Scientist: The starting design is a 94-residue minibinder against a NifU C-terminal domain-containing protein of the NIF FeS cluster assembly system, from candidate-phyla bacteria.

Target: MEQQTKEKFIEEIERVLQVVREGLAMHGGNVELVDCEADTGKVSLRLQGACVGCPMSEMTFKAGIEEALFEMVPSVKEVIQVD

Starting binder: SAERRRREAELRILIRIDIIEFVDELIEDGDARLAEEILRLFDEVKKISPEGMRRLGVLMREISRRLAAGEMSRGEKRRKGEEALRLLREIEAQ

Predicted starting complex, target first:
């Protein structure tokens, strides 16, 4: 994988996540980009704070973040939540 | 335009976050059917007008602020959930 390609991929993902973090902050939550694979479009995220530990919330957050990333960063193909 | 589409996507993320937190409160209160309908309808409305997005955003921000402050009884949460659902149905009809 080219370093410039991964750096651009990360920048695009982080731009979306910054909006997500702004929304999560009111609720005591946060999100971290753990890893990404530009070649496959796989993105690994860690949810933090008040949004952790509720299965329905975690599934819904993952789906919502995934939808946003698919719309705003077309090279994203899969979002994985990690612990 | 691409800028408008990006702004709309960002607003949708913010509203979804507020909805998720509110829905969790409704489920904890025993109002799971209302919670599920709100999420379902929000996910089904693919295109929300700028005014619909603004109205939904204002409502959800108010709900989130009051939840964070501990200001809502179970009955008030249910009434606000019903208000959110009515707005979503109005948006869907557009």
């Amino acid at each position: 994988m080219e370093q410039q390609t991964k750096e651009k991929f990360i920048e695009e993902i982080e731009r979306v996540l910054q909006v997500v973090r702004e929304g999560l902050a009111m609720h005591g939550g946060n999100v971290e980009l753990v890893d990404c694979e530009a070649d496959t479009g796989k993105v690994s995220l860690r949810l933090q704070g008040a949004c952790v530990g509720c299965p329905m919330s975690e599934m819904t957050f993952k789906a919502g973040i995934e939808e946003a990333l698919f719309e705003m960063v077309p090279s994203v193909k899969e979002v994985i939540q990690v612990d | 335009s691409a800028e408008r589409r990006r702004r709309e996507a960002e607003l949708r993320i913010l509203i979804r976050i507020d909805i998720i937190e509110f829905v969790d409160e409704l489920i904890e209160d025993g109002d799971a059917r209302l919670a599920e309908e709100i999420l379902r309808l929000f996910d089904e409305v693919k295109k929300i007008s700028p005014e619909g997005m603004r109205r939904l955003g204002v409502l959800m921000r108010e709900i989130s602020r009051r939840l964070a402050a501990g200001e809502m009884s179970r009955g008030e949460k249910r009434r606000k959930g019903e208000e959110a659902l009515r707005l979503l149905r109005e948006i869907e009809a557009q």

How does it sit?

Colleague: Binder helix 1 lies along target Val19, Val20, Phe61 and Met72, with salt bridges to target Glu67 and Glu71, while helix 3 reaches target Met26. Every structure and binding effect here is computed, not measured. Each design is compared with the parent, the best so far.

Scientist: Binder Glu10, in helix 1, touches target Val19 and Met72. Suppose Glu10Phe is introduced. What happens to binding?

Colleague: It probably weakens greatly. No reliable pose emerges, so poor accommodation of the ring is only a guess.

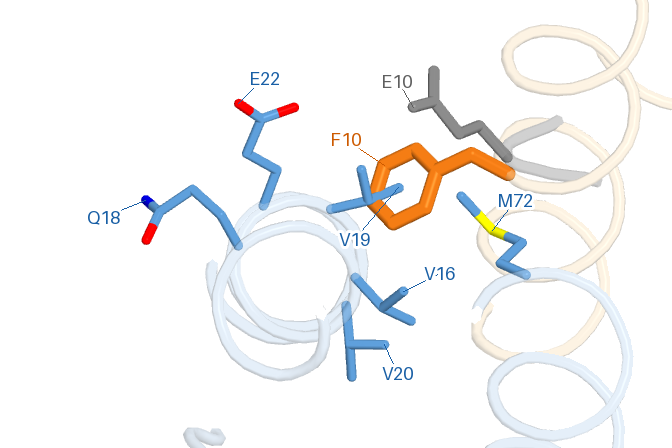
Glu10Phe overlaid on the parent's pose near target Val19 and Met72, with the old side chain gray, the new orange and target residues blue. The close-ups each come from a single predicted structure, whose polar contacts are dashed; some don't hold up in repeat predictions, and the text doesn't count them.

Scientist: In helix 1, Arg6 meets target Met72 and Leu14 meets target Val19. Do Arg6Met and Leu14Gly leave binding intact?

Colleague: No, predicted binding suffers badly, and the pose is uncertain. Glycine removes a side chain and may destabilize the helix, though either swap could be responsible.

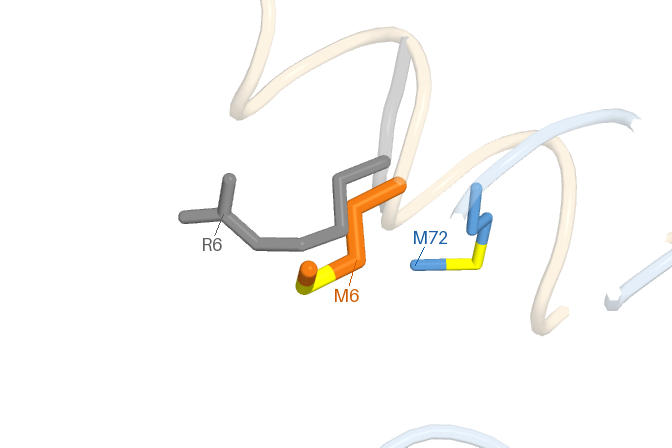
Arg6Met beside target Met72.

Scientist: Helix 1's Glu21 rests against target His27. Does Glu21Lys tighten or loosen the modelled complex?

Colleague: Neither, appreciably. Lysine touches target His27 and Phe61, and tolerance of the reversal suggests charge matters little here.

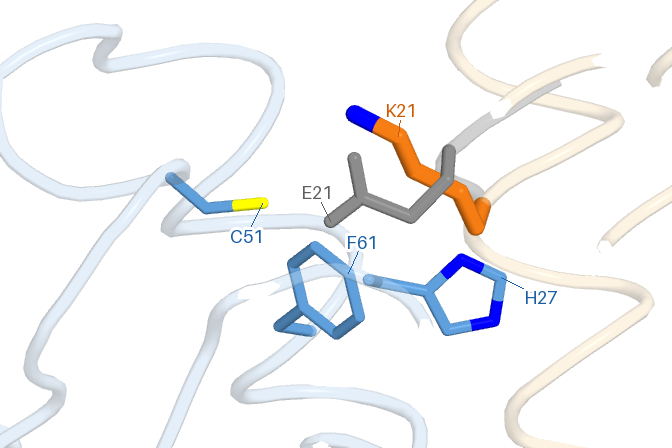
Glu21Lys with target His27 and Phe61.

Scientist: Glu10Ser alters the contact with target Val19 and Met72, while Ile27Leu changes a helix 1 residue with no lasting contact. True or false: together they cost binding.

Colleague: True, the predicted loss is large, with no dependable pose. Serine's weaker preference for helices may contribute, but the swaps aren't separated.

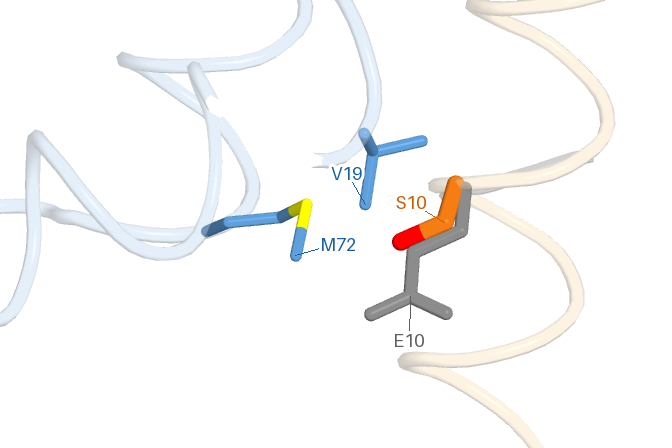
Glu10Ser overlaid on the parent's pose near target Val19 and Met72.

Scientist: Arg61, in helix 3, leans on target Met26. What would Arg61Trp do?

Colleague: Probably very little to binding. Tryptophan only grazes that methionine, and binder Glu10 loses target Met72. The extra bulk seems to add no useful packing.

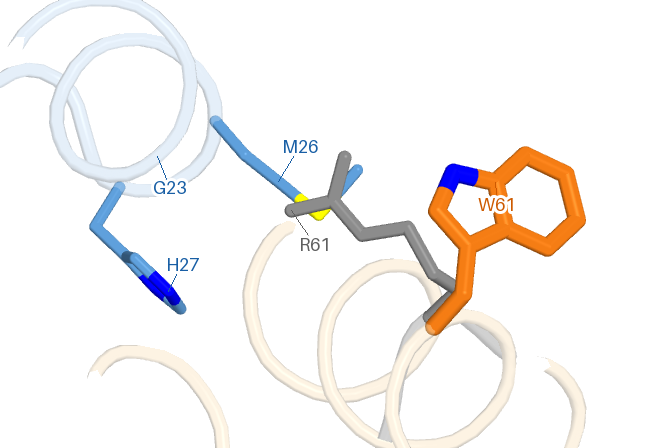
Arg61Trp near target Met26 and His27.

Scientist: Does binding survive Glu10Phe, beside target Val19 and Met72, combined with Arg65Tyr, where helix 3 just brushes target Met26?

Colleague: It is predicted to fall sharply, leaving no trustworthy pose. Glu10Phe does that alone, so tyrosine apparently offers no rescue.

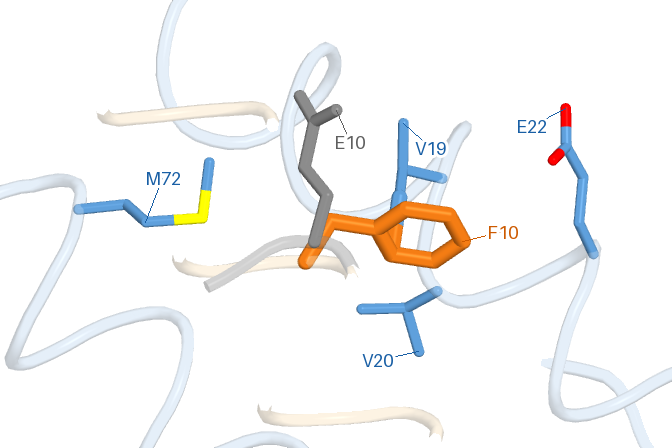
Glu10Phe among target Val19, Glu22 and Met72.

Scientist: In helix 1, Ile17 contacts target Val20, Gly23, Leu24 and Phe61, and Ile20 contacts target Ser57, Thr60 and Phe61. Do Ile17Thr and Ile20His tighten or loosen the complex?

Colleague: They loosen it greatly in the model, which cannot place the binder confidently. More polar side chains probably suit this largely hydrophobic patch poorly.

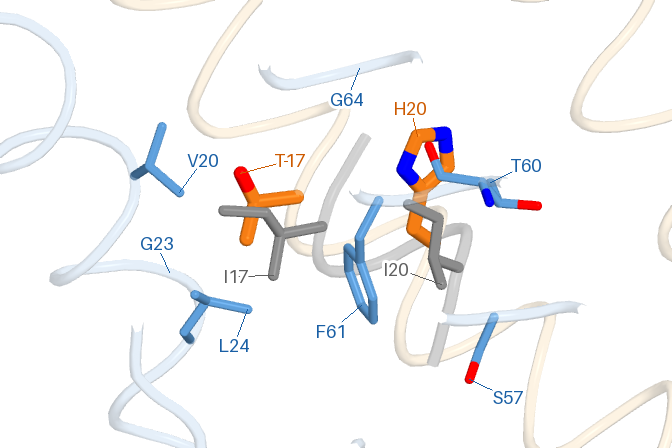
Ile17Thr and Ile20His with target Val20, Leu24, Thr60 and Phe61.

Scientist: True or false: Glu21Tyr, replacing the glutamate against target His27, costs binding.

Colleague: False, predicted binding improves, and this becomes the parent. Tyrosine keeps target His27 and adds Leu24, Ala50 and Phe61, so its ring plausibly covers nonpolar surface that glutamate misses.

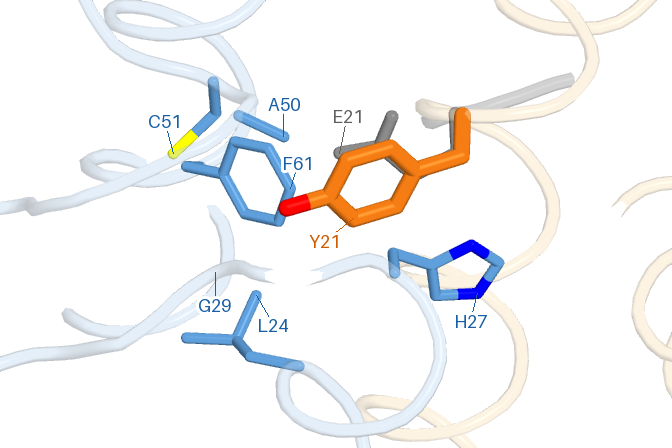
Glu21Tyr among target Leu24, His27, Ala50 and Phe61.

Scientist: Helix 1's Asp24 hydrogen-bonds to target Ser57, and binder Arg61 touches target Met26. Suppose Asp24His and Arg61Phe come together?

Colleague: Binding would likely improve, and both carry forward. Histidine keeps the hydrogen bond and adds target Cys54, while phenylalanine stays against the methionine. Packing from either could explain the gain.

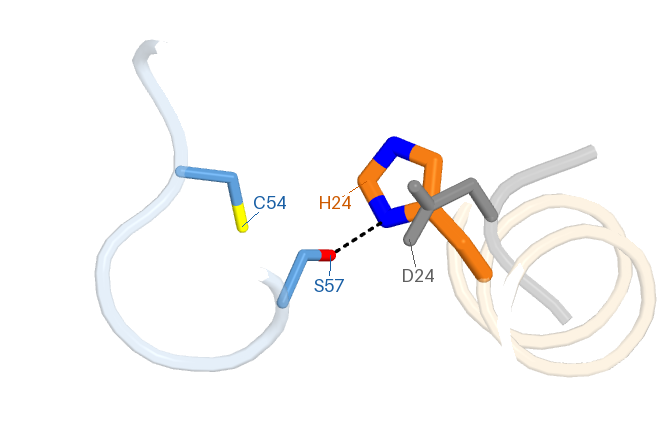
Asp24His with target Cys54 and Ser57.

Scientist: Arg16, in helix 1, lies on target Gly64 and forms a salt bridge with target Glu67. Does Arg16Lys leave binding intact?

Colleague: Yes, and predicted binding improves, giving a new parent. Lysine keeps the glycine contact but drops the bridge. Target Glu67 instead pairs with Lys46 of binder helix 2 and gains packing from binder Arg12, so the benefit may be indirect.

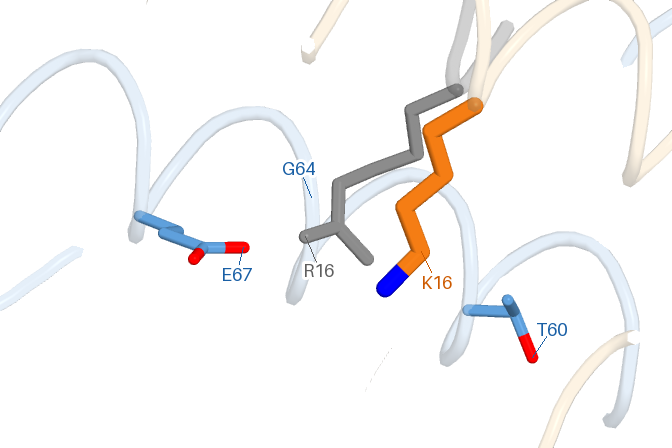
Arg16Lys near target Gly64 and Glu67.

Scientist: Helix 1's Phe22 has no consistent target contact, and binder Phe61 touches target Met26. Is the complex tighter or looser with Phe22Leu and Phe61Arg?

Colleague: Tighter in the model, and this becomes the parent. Leucine also lacks a regular partner, and the restored arginine touches the methionine. The pose shifts: binder Ile13 gains target Val19 and Met72, binder Leu14 gains target Glu22, and binder Arg12 loses target Glu67. That reseating may explain the gain.

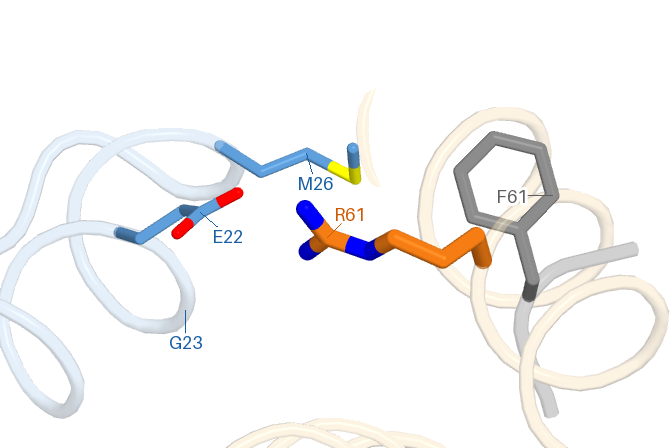
Phe61Arg near target Glu22 and Met26.

Scientist: Binder Arg6 now bridges to target Glu12 and touches target Met72 and the like-charged Arg15. Binder Leu14 meets target Glu22. True or false: Arg6His with Leu14Met costs binding.

Colleague: True, by prediction. Histidine keeps only target Met72, while methionine touches target Val19 and Glu22. Losing the salt bridge is a plausible cause, though not an isolated one.

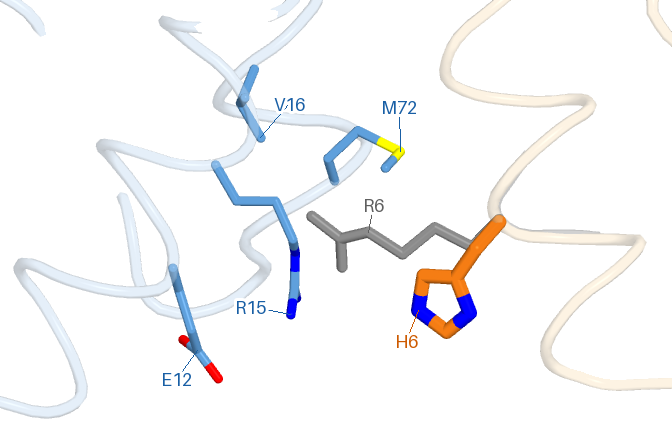
Arg6His with target Glu12, Arg15 and Met72.

Scientist: Binder Glu10 now touches just target Val19. What would happen with Glu10Ala?

Colleague: Binding would probably weaken severely. Alanine still touches that valine, while contacts elsewhere rearrange, with binder Lys16 losing its hydrogen bond to the backbone of target Ala63. Alanine favors helices, so neither helix preference nor local contacts explain glutamate's importance.

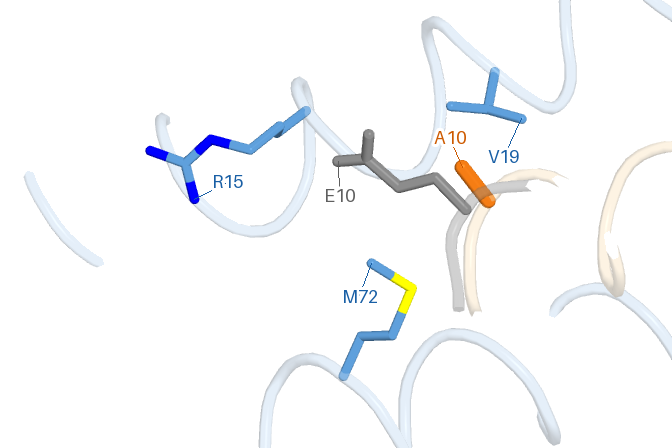
Glu10Ala near target Arg15, Val19 and Met72.

Scientist: Binder Arg61 and Arg65 both rest on target Met26. Do Arg61Glu and Arg65Ala preserve binding?

Colleague: No, they impair it in the prediction. Glutamate holds no stable contact, alanine hardly reaches the methionine, and the pose shifts. The long arginine chains may provide useful cover there.

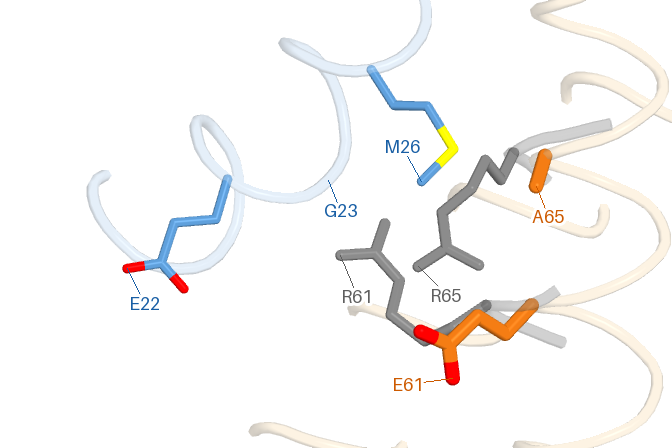
Arg61Glu and Arg65Ala near target Glu22 and Met26.

Scientist: Binder Leu14 meets target Glu22, and binder Tyr21 meets target Leu24, His27 and Met56. Do Leu14Gln and Tyr21Gln tighten or loosen things?

Colleague: The modelled complex loosens greatly. Binder Gln14 touches target Val19, and binder Gln21 hydrogen-bonds to target His27 but loses the other two partners. That bond probably cannot replace the ring's packing, although both swaps may contribute.

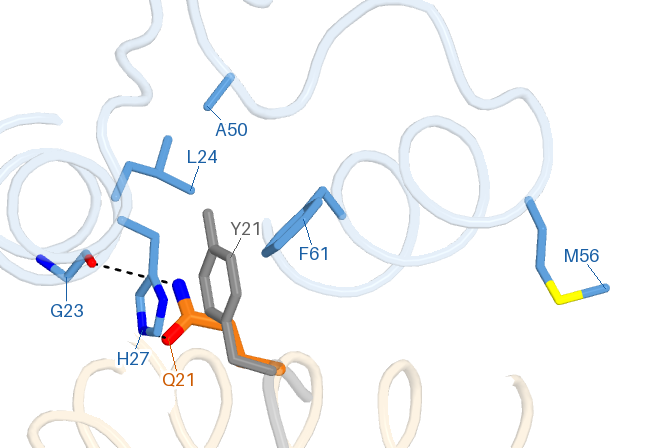
Tyr21Gln with target Leu24, His27 and Met56.

Scientist: Helix 1's Arg5 has no persistent target contact in this parent. True or false: Arg5Glu costs binding.

Colleague: False, computed binding is about the same, as seems reasonable for a side chain without a partner. The parent stays.

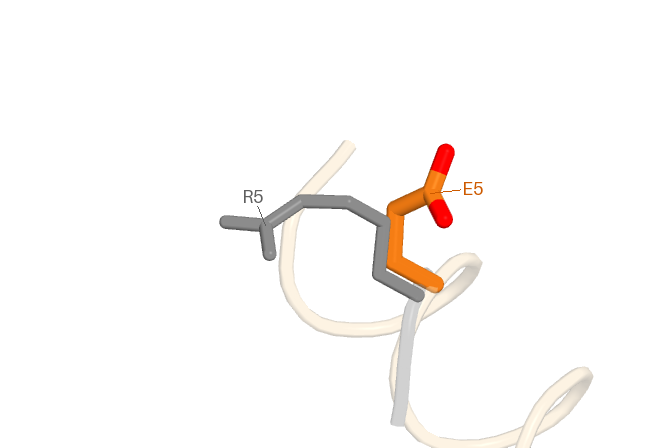
Arg5Glu, with no target residue close enough to draw.

Scientist: Suppose Arg61Met and Arg65Ser replace the two arginines on target Met26. What follows?

Colleague: Binding would probably weaken. Both replacements only skim the methionine, binder Ala68 loses target His27, and binder Tyr21 loses target Leu24. Helix 3 seems less well seated.

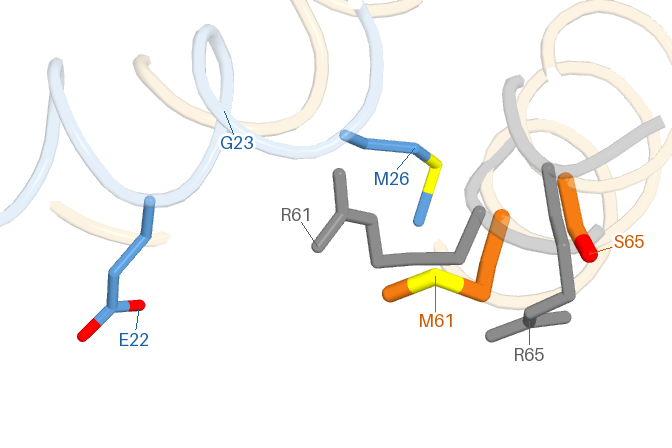
Arg61Met and Arg65Ser near target Glu22 and Met26.

Scientist: With binder Leu14 on target Glu22 and binder Arg65 on target Met26, do Leu14Phe and Arg65Phe leave binding intact?

Colleague: No, it is expected to decline. Both contacts persist and binder Phe14 adds target Gly23, but binder Ser64 and Ala68 lose target His27, and binder Ile20 loses target Thr60. The rings may disturb the neighboring fit.

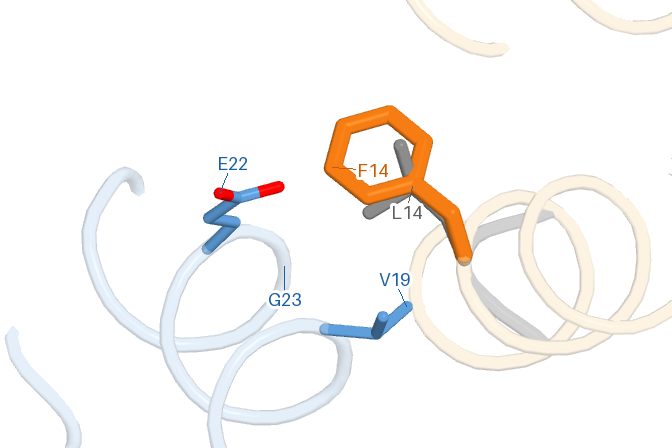
Leu14Phe with target Val19, Glu22 and Gly23.

Scientist: Binder Tyr21 touches target Leu24, His27 and Met56, and binder His24 shares that methionine. Do Tyr21Phe and His24Ser tighten or loosen the complex?

Colleague: Neither, as modelled binding hardly changes, and the parent stays. Phenylalanine keeps target Leu24 and His27, and serine touches target Met56. Tyrosine's ring therefore seems more important than its hydroxyl.

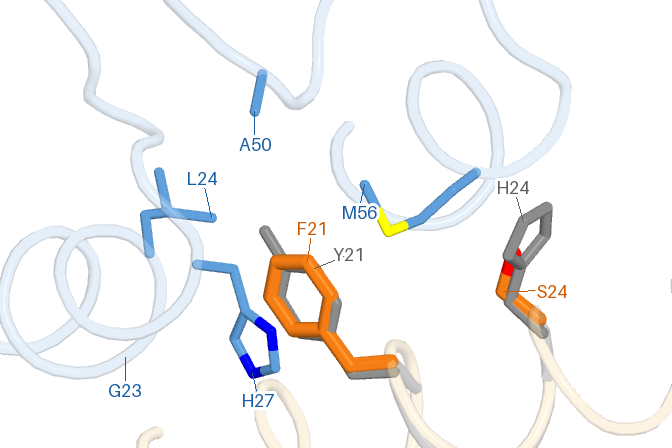
Tyr21Phe and His24Ser with target Leu24, His27 and Met56.

Scientist: Which design is best overall?

Colleague: The one carrying Arg16Lys, Glu21Tyr, Phe22Leu and Asp24His, with Arg61 restored. It is predicted to bind far better than the start, with a confidently modelled interface.

Final binder: SAERRRREAELRILIKIDIIYLVHELIEDGDARLAEEILRLFDEVKKISPEGMRRLGVLMREISRRLAAGEMSRGEKRRKGEEALRLLREIEAQ

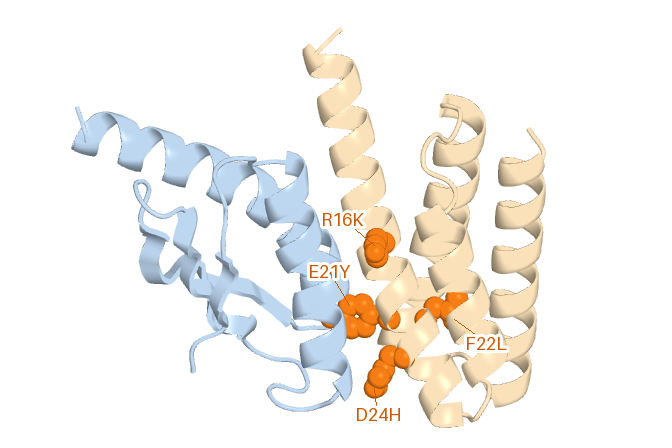
The final complex, with the target pale blue, the binder pale orange and side chains differing from the start as orange spheres.

Scientist: What does this target want from a binder?

Colleague: The predictions favor a hydrophobic face on helix 1, with Ile13, Ile17 and Ile20 covering target Val19, Val20, Met56 and Met72. They favor an aromatic ring at binder position 21 against target Leu24 and His27, lysine over arginine at 16 near target Glu67, and glutamate at 10.

With less certainty, because the evidence comes from paired swaps, they favor binder Arg6 near target Glu12, leucine at binder positions 14 and 22, and arginines at 61 and 65 over target Met26. Binder position 61 also tolerates aromatics in earlier parents, and 24 accepts histidine or serine.

They argue against replacing binder Glu10, making the hydrophobic face more polar, or shortening both of those helix 3 arginines together.